Interviewer: The target is a GCN5-related N-acetyltransferase from Frankiaceae: MVVDVGLVFHVRRITPGDAERLRDVRLAALADAPGSFWQTLAAESARPDADWRARASRNSAGDAHATFLLEQDDTTVGGSVPASDSTPTGDSASTGMVDVYRPSRAPEFRELAAMWVAPAARGTGAADALLDAAVNWARAVGAIGVRLWVVPTNTAAVRLYARHGFERAGDPELDADDGAGKSYMPMLLALDEKAAALPTFVTRALAPWTDEST

The starting minibinder is: ETVNLNLTKKEAKTALKAVSKRLDSLEDLKEALKKYGGGSEAAAKLMDKAIAEYRILYPLERRLMRKLSRMPYTEDDADDLPFFYKWYDYAA

Predicted complex (target, then binder):
Amino acid sequence: MVVDVGLVFHVRRITPGDAERLRDVRLAALADAPGSFWQTLAAESARPDADWRARASRNSAGDAHATFLLEQDDTTVGGSVPASDSTPTGDSASTGMVDVYRPSRAPEFRELAAMWVAPAARGTGAADALLDAAVNWARAVGAIGVRLWVVPTNTAAVRLYARHGFERAGDPELDADDGAGKSYMPMLLALDEKAAALPTFVTRALAPWTDEST
Amino acid sequence: ETVNLNLTKKEAKTALKAVSKRLDSLEDLKEALKKYGGGSEAAAKLMDKAIAEYRILYPLERRLMRKLSRMPYTEDDADDLPFFYKWYDYAA
């Protein structure tokens, strides 16, 4: 856990009771930086409460999916009850998040998604703390690496990942049929030195079934 | 180069399911060829063809998932949530 010098914040794994908090931080991310994500505010806003509860519950335990929440408050005690019946004031609201999950076709790896930090928490080390939590979890569950897909023009995110050891791992994938849309650049972090030394490591991460090693 | 194609939501969902099922089948085929193919020229040609198809379909699956994730949730999506929940939730 990283403590900011000007604000008290910490990173924790989501619990089943955090469904509304997850919804709120996810929608805040999409409202703030719509060009950085695959999903849209409209799409995620339309999801029913039961879906948010299922996501929170699924990501709260086990080794296949995790969500980490950034919590920022003015003290070491996060009283979640007193003033929460109106618009969140920030004393118990999440100001950032990251998802990390096991890709079904590359289960040796974990994949980051939905990385976001609220503008007020930028430049404080909060994004680094979120990324550390996700990578540490991926290492703890035995992943040999962590992959992600980032819009290359999101230079802040690219710099964040690079300073944590992620490297570009392949050509960007296009999102639009006419070639005018977004592209997503794969980046990869090795967690297992033995696996990373093999010439097949990148292929196993990005095109796992097409590895033709004999 | 690309080809532009406007799909309805239902067309895109159906295509995604078909692509995903084909990718599953190609994975099964590769395992079968490794186990039973015996190094024959015929098995090697089938393997090469399967790998080539997989290289095309794997990124297509992700593209379809990304496009569908941008569309607002509707009542029709409820029947498909177990499928999407398993494979495509939270893609960046």

Designer: Every structure and binding effect here is a computed estimate, not a measurement.

Interviewer: How does F84L alter the binder's interaction with the target?

Designer: The predicted interaction is essentially unaltered. Neither phenylalanine nor leucine at this helix 3 position keeps a steady target contact. The starting design remains the parent, the best design so far.

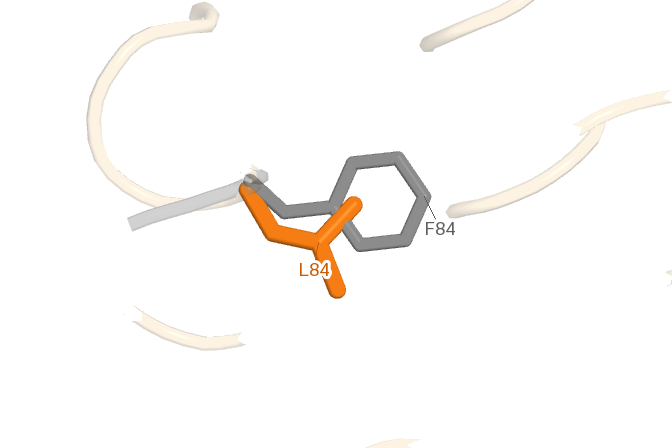
F84L, with no target residue near enough to draw; close-ups show old side chains in gray, new ones in orange and target residues in blue. These views use one predicted model apiece and draw its polar contacts as dashes; only those that persist from model to model count as bonds in the text.

Interviewer: Does N4P compromise binding relative to the parent?

Designer: No, it's a predicted improvement, and becomes the parent. This loop position only grazes the target either way, but binder Leu5 gains a backbone hydrogen bond to target Asp177, and binder Thr2 meets target Ala176. Proline may help by restricting the loop's shape.

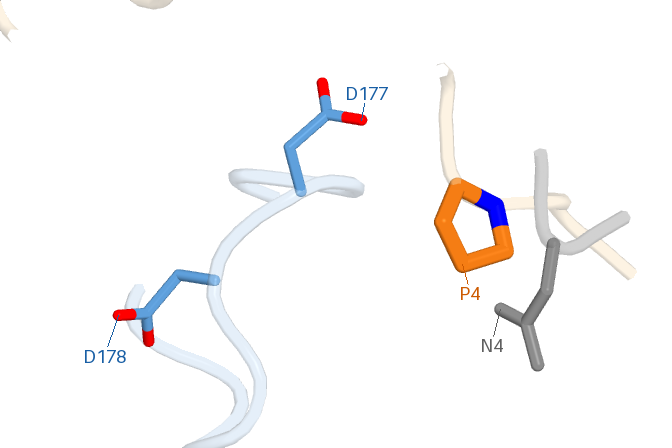
N4P with target Asp177 and Asp178.

Interviewer: Is F84L/D89S/Y90D a gain or a loss?

Designer: A predicted gain, and all three replacements carry forward. In the binder's tail, Ser89 trades aspartate's salt bridges with target Arg55 and Arg58 for hydrogen bonds to Trp38, Gln39 and Glu111. Where binder Tyr90 lay against target Tyr101, Asp90 pairs with target Arg26 and hydrogen-bonds to the backbone of Trp38 and Gln39. Binder Leu84 makes no steady contact. The tail seems better seated, though this variant cannot apportion credit.

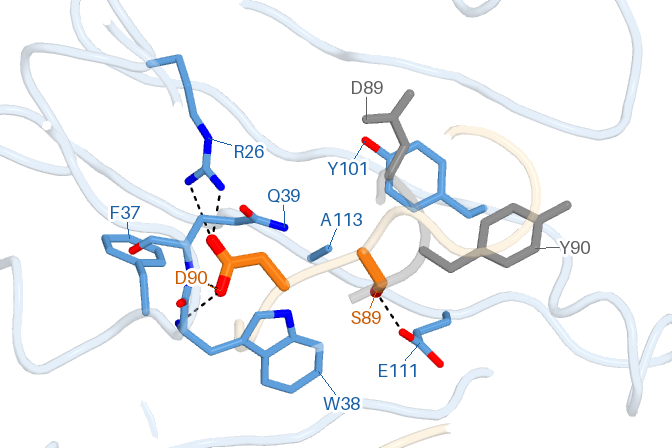
Y90D and D89S, old binder overlaid on the new pose, with target Arg26, Trp38, Gln39 and Glu111.

Interviewer: Claim: P59R binds better than the parent. Agree or disagree?

Designer: Disagree; it's modelled as about equal, so the parent stays. Proline in helix 2 has no steady partner, and arginine only brushes target Glu173.

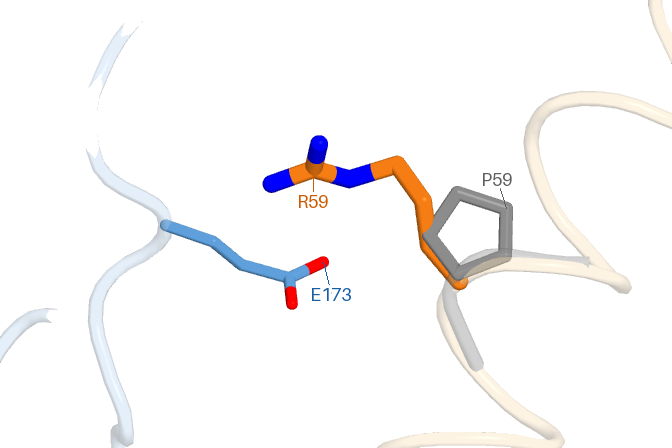
P59R with target Glu173.

Interviewer: True or false: K34H binds less tightly than the parent.

Designer: False; predicted binding is roughly equal. Histidine loses the salt bridge from helix 1 to target Glu212, suggesting that pair is dispensable. Lysine stays.

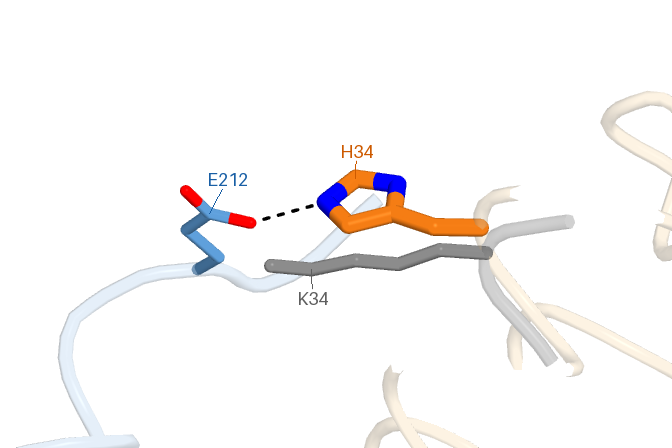
K34H with target Glu212.

Interviewer: What does P4D/M71S/D90E do to the interaction?

Designer: It diminishes the computed interaction, so the variant is dropped. Binder Glu90 sits against target Tyr101, abandoning aspartate's network around Arg26 and Trp38. Binder Asp4 has no steady contact, and neighboring Leu5 loses its backbone bond. Loop position 71 skims target Ala43 either way. Both ends of the binder may contribute.

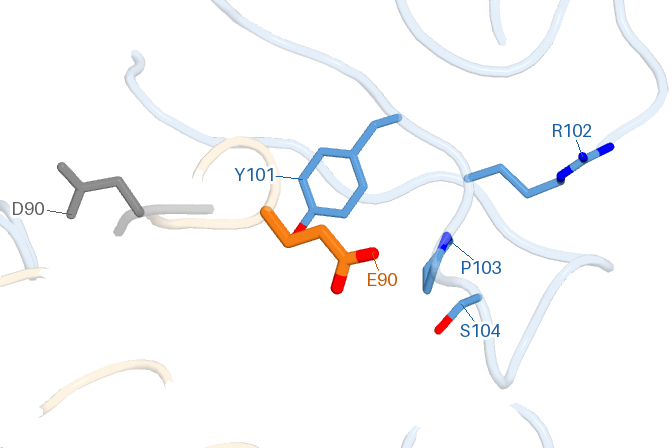
D90E, old binder overlaid on the new pose, with target Tyr101 through Ser104.

Interviewer: Does D90M compromise binding?

Designer: Yes, in the prediction it does. Methionine still touches target Trp38, but loses the Arg26 salt bridge and both hydrogen bonds to the target backbone. This site appears to favor a short carboxylate, so aspartate stays.

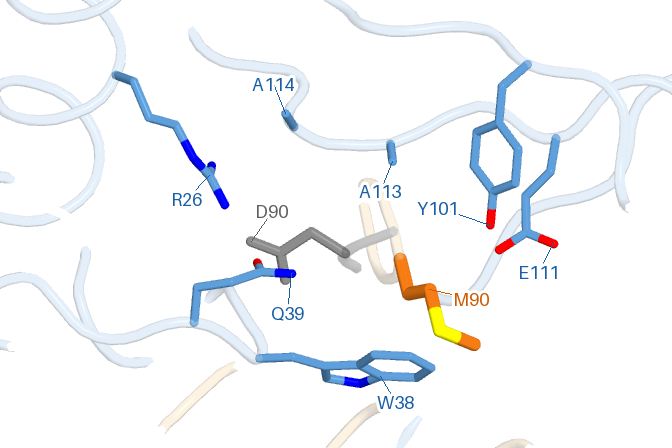
D90M with target Arg26, Trp38 and Gln39.

Interviewer: Would you call D48S a gain or a loss?

Designer: Seemingly neither; a predicted wash, and it isn't kept. The helix 2 aspartate hardly reaches target Thr214, so serine has little to lose.

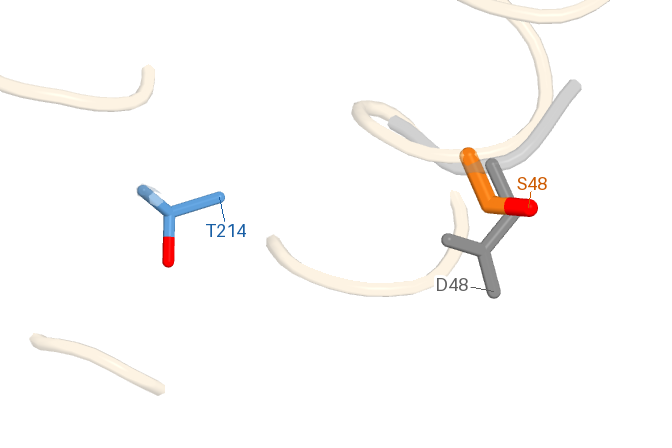
D48S with target Thr214.

Interviewer: Claim: S89T is a better binder than the parent. Do you agree?

Designer: No, expected binding is about equal. Threonine preserves the hydrogen bonds to target Trp38, Gln39 and Glu111. Its extra packing against target Trp38 and Tyr101 brings no evident benefit, and serine stays.

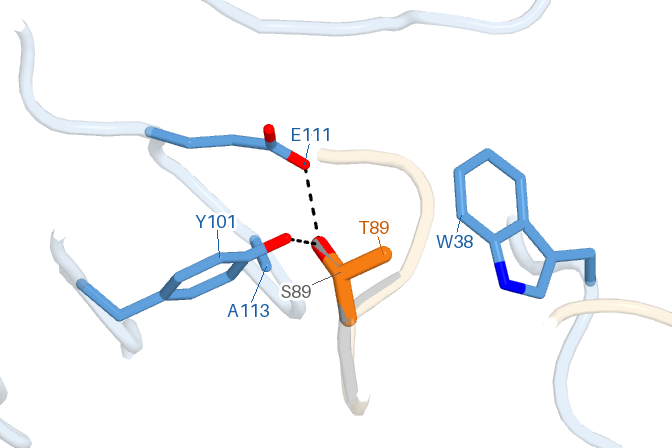
S89T with target Trp38, Tyr101 and Glu111.

Interviewer: True or false: Y85L weakens binding.

Designer: False; it's computed as roughly equal. Leucine in helix 3 loses tyrosine's hydrogen bonds to target Asp51, but rests against Ala54 and Arg55 and bonds to Arg58 through its backbone, perhaps compensating. The parent stands.

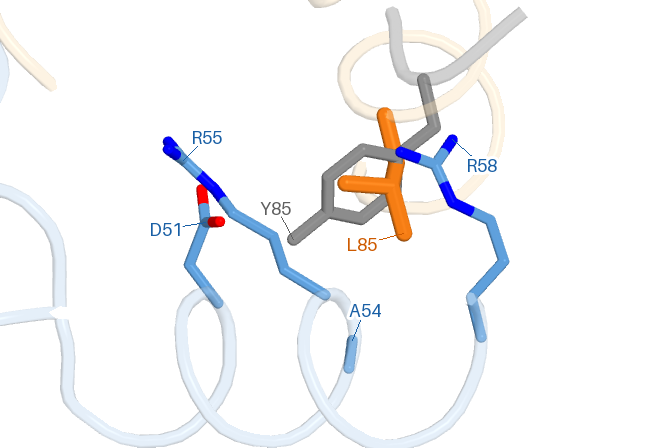
Y85L with target Asp51, Ala54, Arg55 and Arg58.

Interviewer: How does E31W/I51T/R66Y alter the interaction?

Designer: The predicted interaction is greatly diminished, and the variant is discarded. In helix 1, binder position 31 loses target Trp209; in helix 2, position 51 loses target Thr210 and Glu212. Binder Tyr66 still meets target Trp38, but lacks arginine's salt bridge to Glu173 and packing against Tyr184. Two patches suffer together, so no single replacement takes the blame.

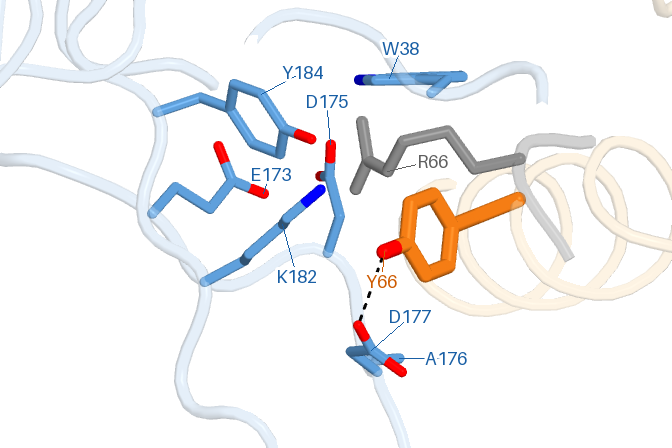
R66Y with target Trp38, Glu173, Ala176 and Tyr184.

Interviewer: Does L5K compromise binding?

Designer: No, it's predicted to match the parent, which stays. This loop position loses its backbone bond to target Asp177, so that bond alone probably doesn't explain the benefit of N4P.

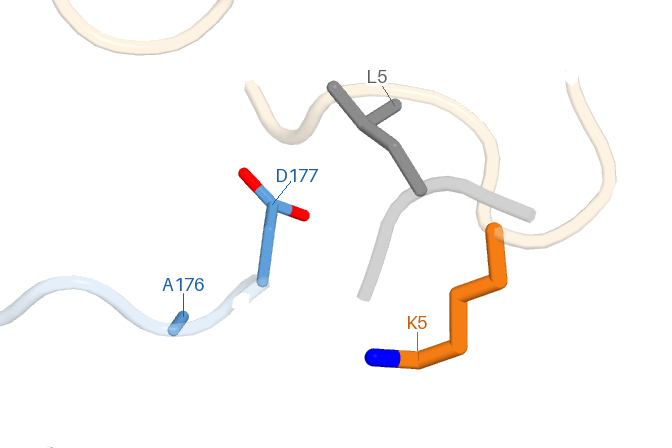
L5K with target Ala176 and Asp177.

Interviewer: Is K34H/A42E/L81D a gain or a loss?

Designer: Neither, by the prediction, so it isn't adopted. Binder His34 again gives up target Glu212, position 42 in helix 2 has no steady contact either way, and position 81 in helix 3 loses only a glancing contact with target Asp51.

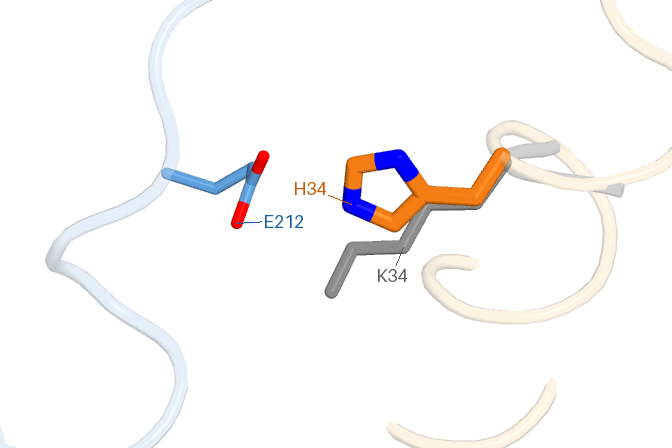
K34H with target Glu212.

Interviewer: Claim: E61D improves on the parent. Agree or disagree?

Designer: Disagree; it's predicted to bind worse. Binder Glu61 in helix 2 lies against target Arg105 and forms a salt bridge with it. Aspartate keeps the charge but loses the contact, presumably because it is one carbon shorter. Glutamate stays.

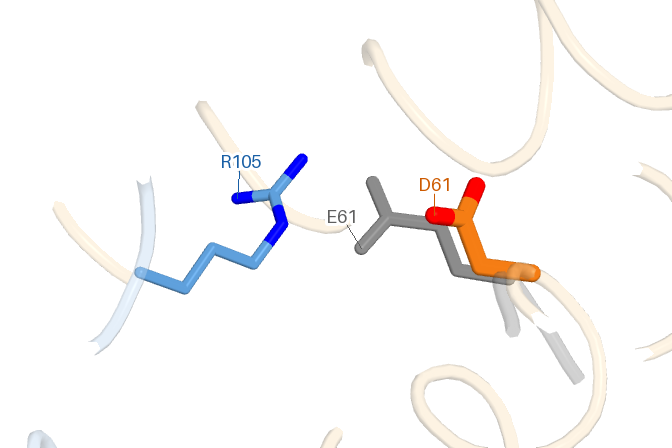
E61D with target Arg105.

Interviewer: True or false: Y54H binds less tightly than the parent.

Designer: True, as modelled, so tyrosine stays in helix 2. Both rings lean on target Trp209, though binder Tyr58 loses its hydrogen bond to target Arg147. Smaller, more polar histidine may cover the tryptophan less well, but the contacts don't settle the cause.

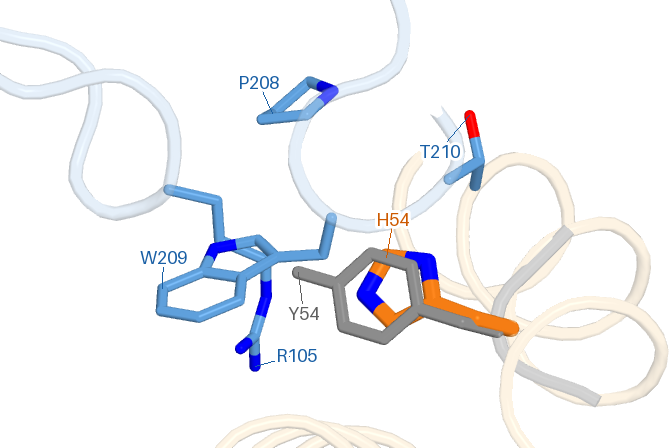
Y54H with target Arg105, Pro208, Trp209 and Thr210.

Interviewer: How does K30R/R55V/R62M change the interaction?

Designer: The expected interaction is diminished, and the parent stands. In helix 1, binder Arg30 still touches target Trp209 but loses lysine's bond to that backbone and its Glu212 salt bridge. In helix 2, binder Val55 swaps a hydrogen bond to target Thr210 for contact with Leu206, while binder Met62 leaves target Glu173 and Trp149 for Trp38. Together, the new packing apparently fails to repay the lost polar contacts.

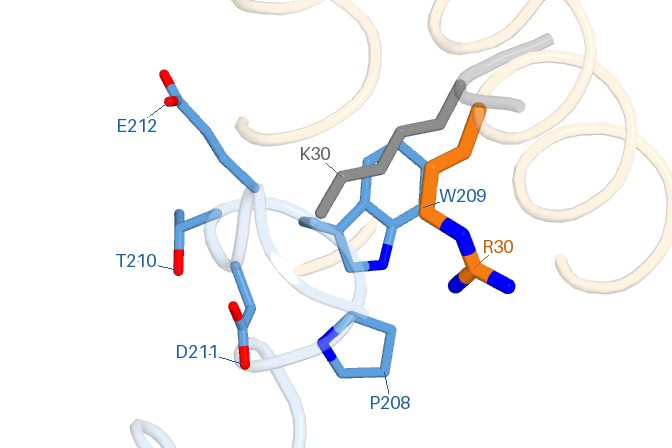
K30R with target Pro208, Trp209 and Glu212.

Interviewer: Does R70I compromise binding?

Designer: Yes, predicted binding suffers, so it isn't kept. Binder Arg70, ending helix 2, lies against target Trp38 and Thr40 and pairs with Asp175. Isoleucine retains only the Thr40 contact.

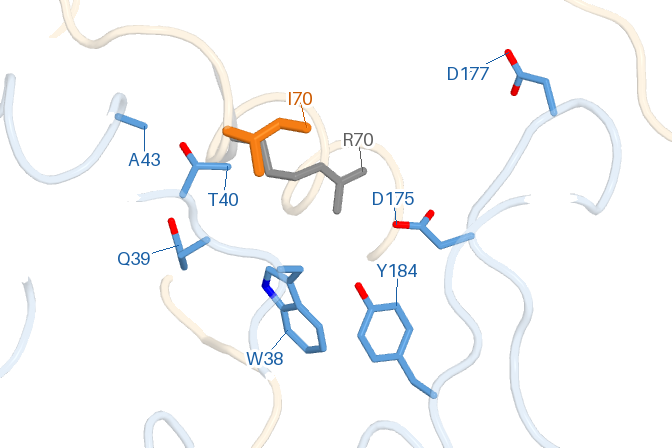
R70I with target Trp38, Thr40 and Asp175.

Interviewer: Is R70H a gain or a loss, in your view?

Designer: A predicted loss, so arginine stays. Histidine touches target Thr40 and hydrogen-bonds to the Trp38 backbone, yet it too lacks the Asp175 salt bridge. Both variants suggest a need for a long, positive side chain.

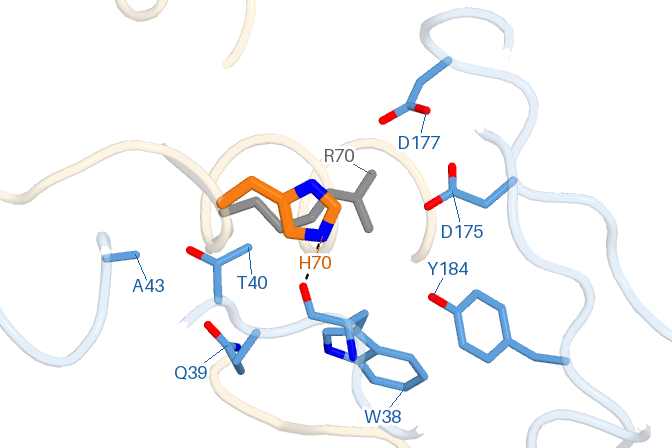
R70H with target Trp38, Thr40 and Asp175.

Interviewer: Which design is best overall?

Designer: N4P/F84L/D89S/Y90D, predicted to bind far better than the start, with a confidently modelled interface: ETVPLNLTKKEAKTALKAVSKRLDSLEDLKEALKKYGGGSEAAAKLMDKAIAEYRILYPLERRLMRKLSRMPYTEDDADDLPFLYKWYSDAA

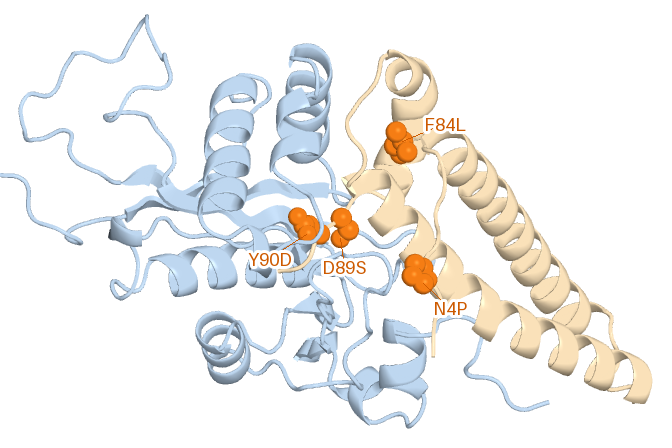
The final complex, target pale blue and binder pale orange, with side chains that differ from the start as orange spheres.

Interviewer: What does this target want from a binder?

Designer: The predictions favor charged side chains of suitable reach: binder Asp90 for target Arg26 and the backbone of Trp38 and Gln39, binder Glu61 for target Arg105, and binder Arg70 for target Asp175. They also favor proline at binder position 4 and tyrosine at 54, against target Trp209. Serine or threonine serves at binder position 89.

Less certainly, since these change only in groups, they favor keeping binder Lys30, Glu31, Ile51 and Arg55 along the target's Trp209 loop, and binder Arg62 and Arg66 beside target Glu173. Binder positions 5, 34, 48, 59, 84 and 85 tolerate the replacements tried, without gain. The predictions argue against shortening binder Glu61, shrinking Tyr54 to histidine, or removing the charge of Arg70 or Asp90.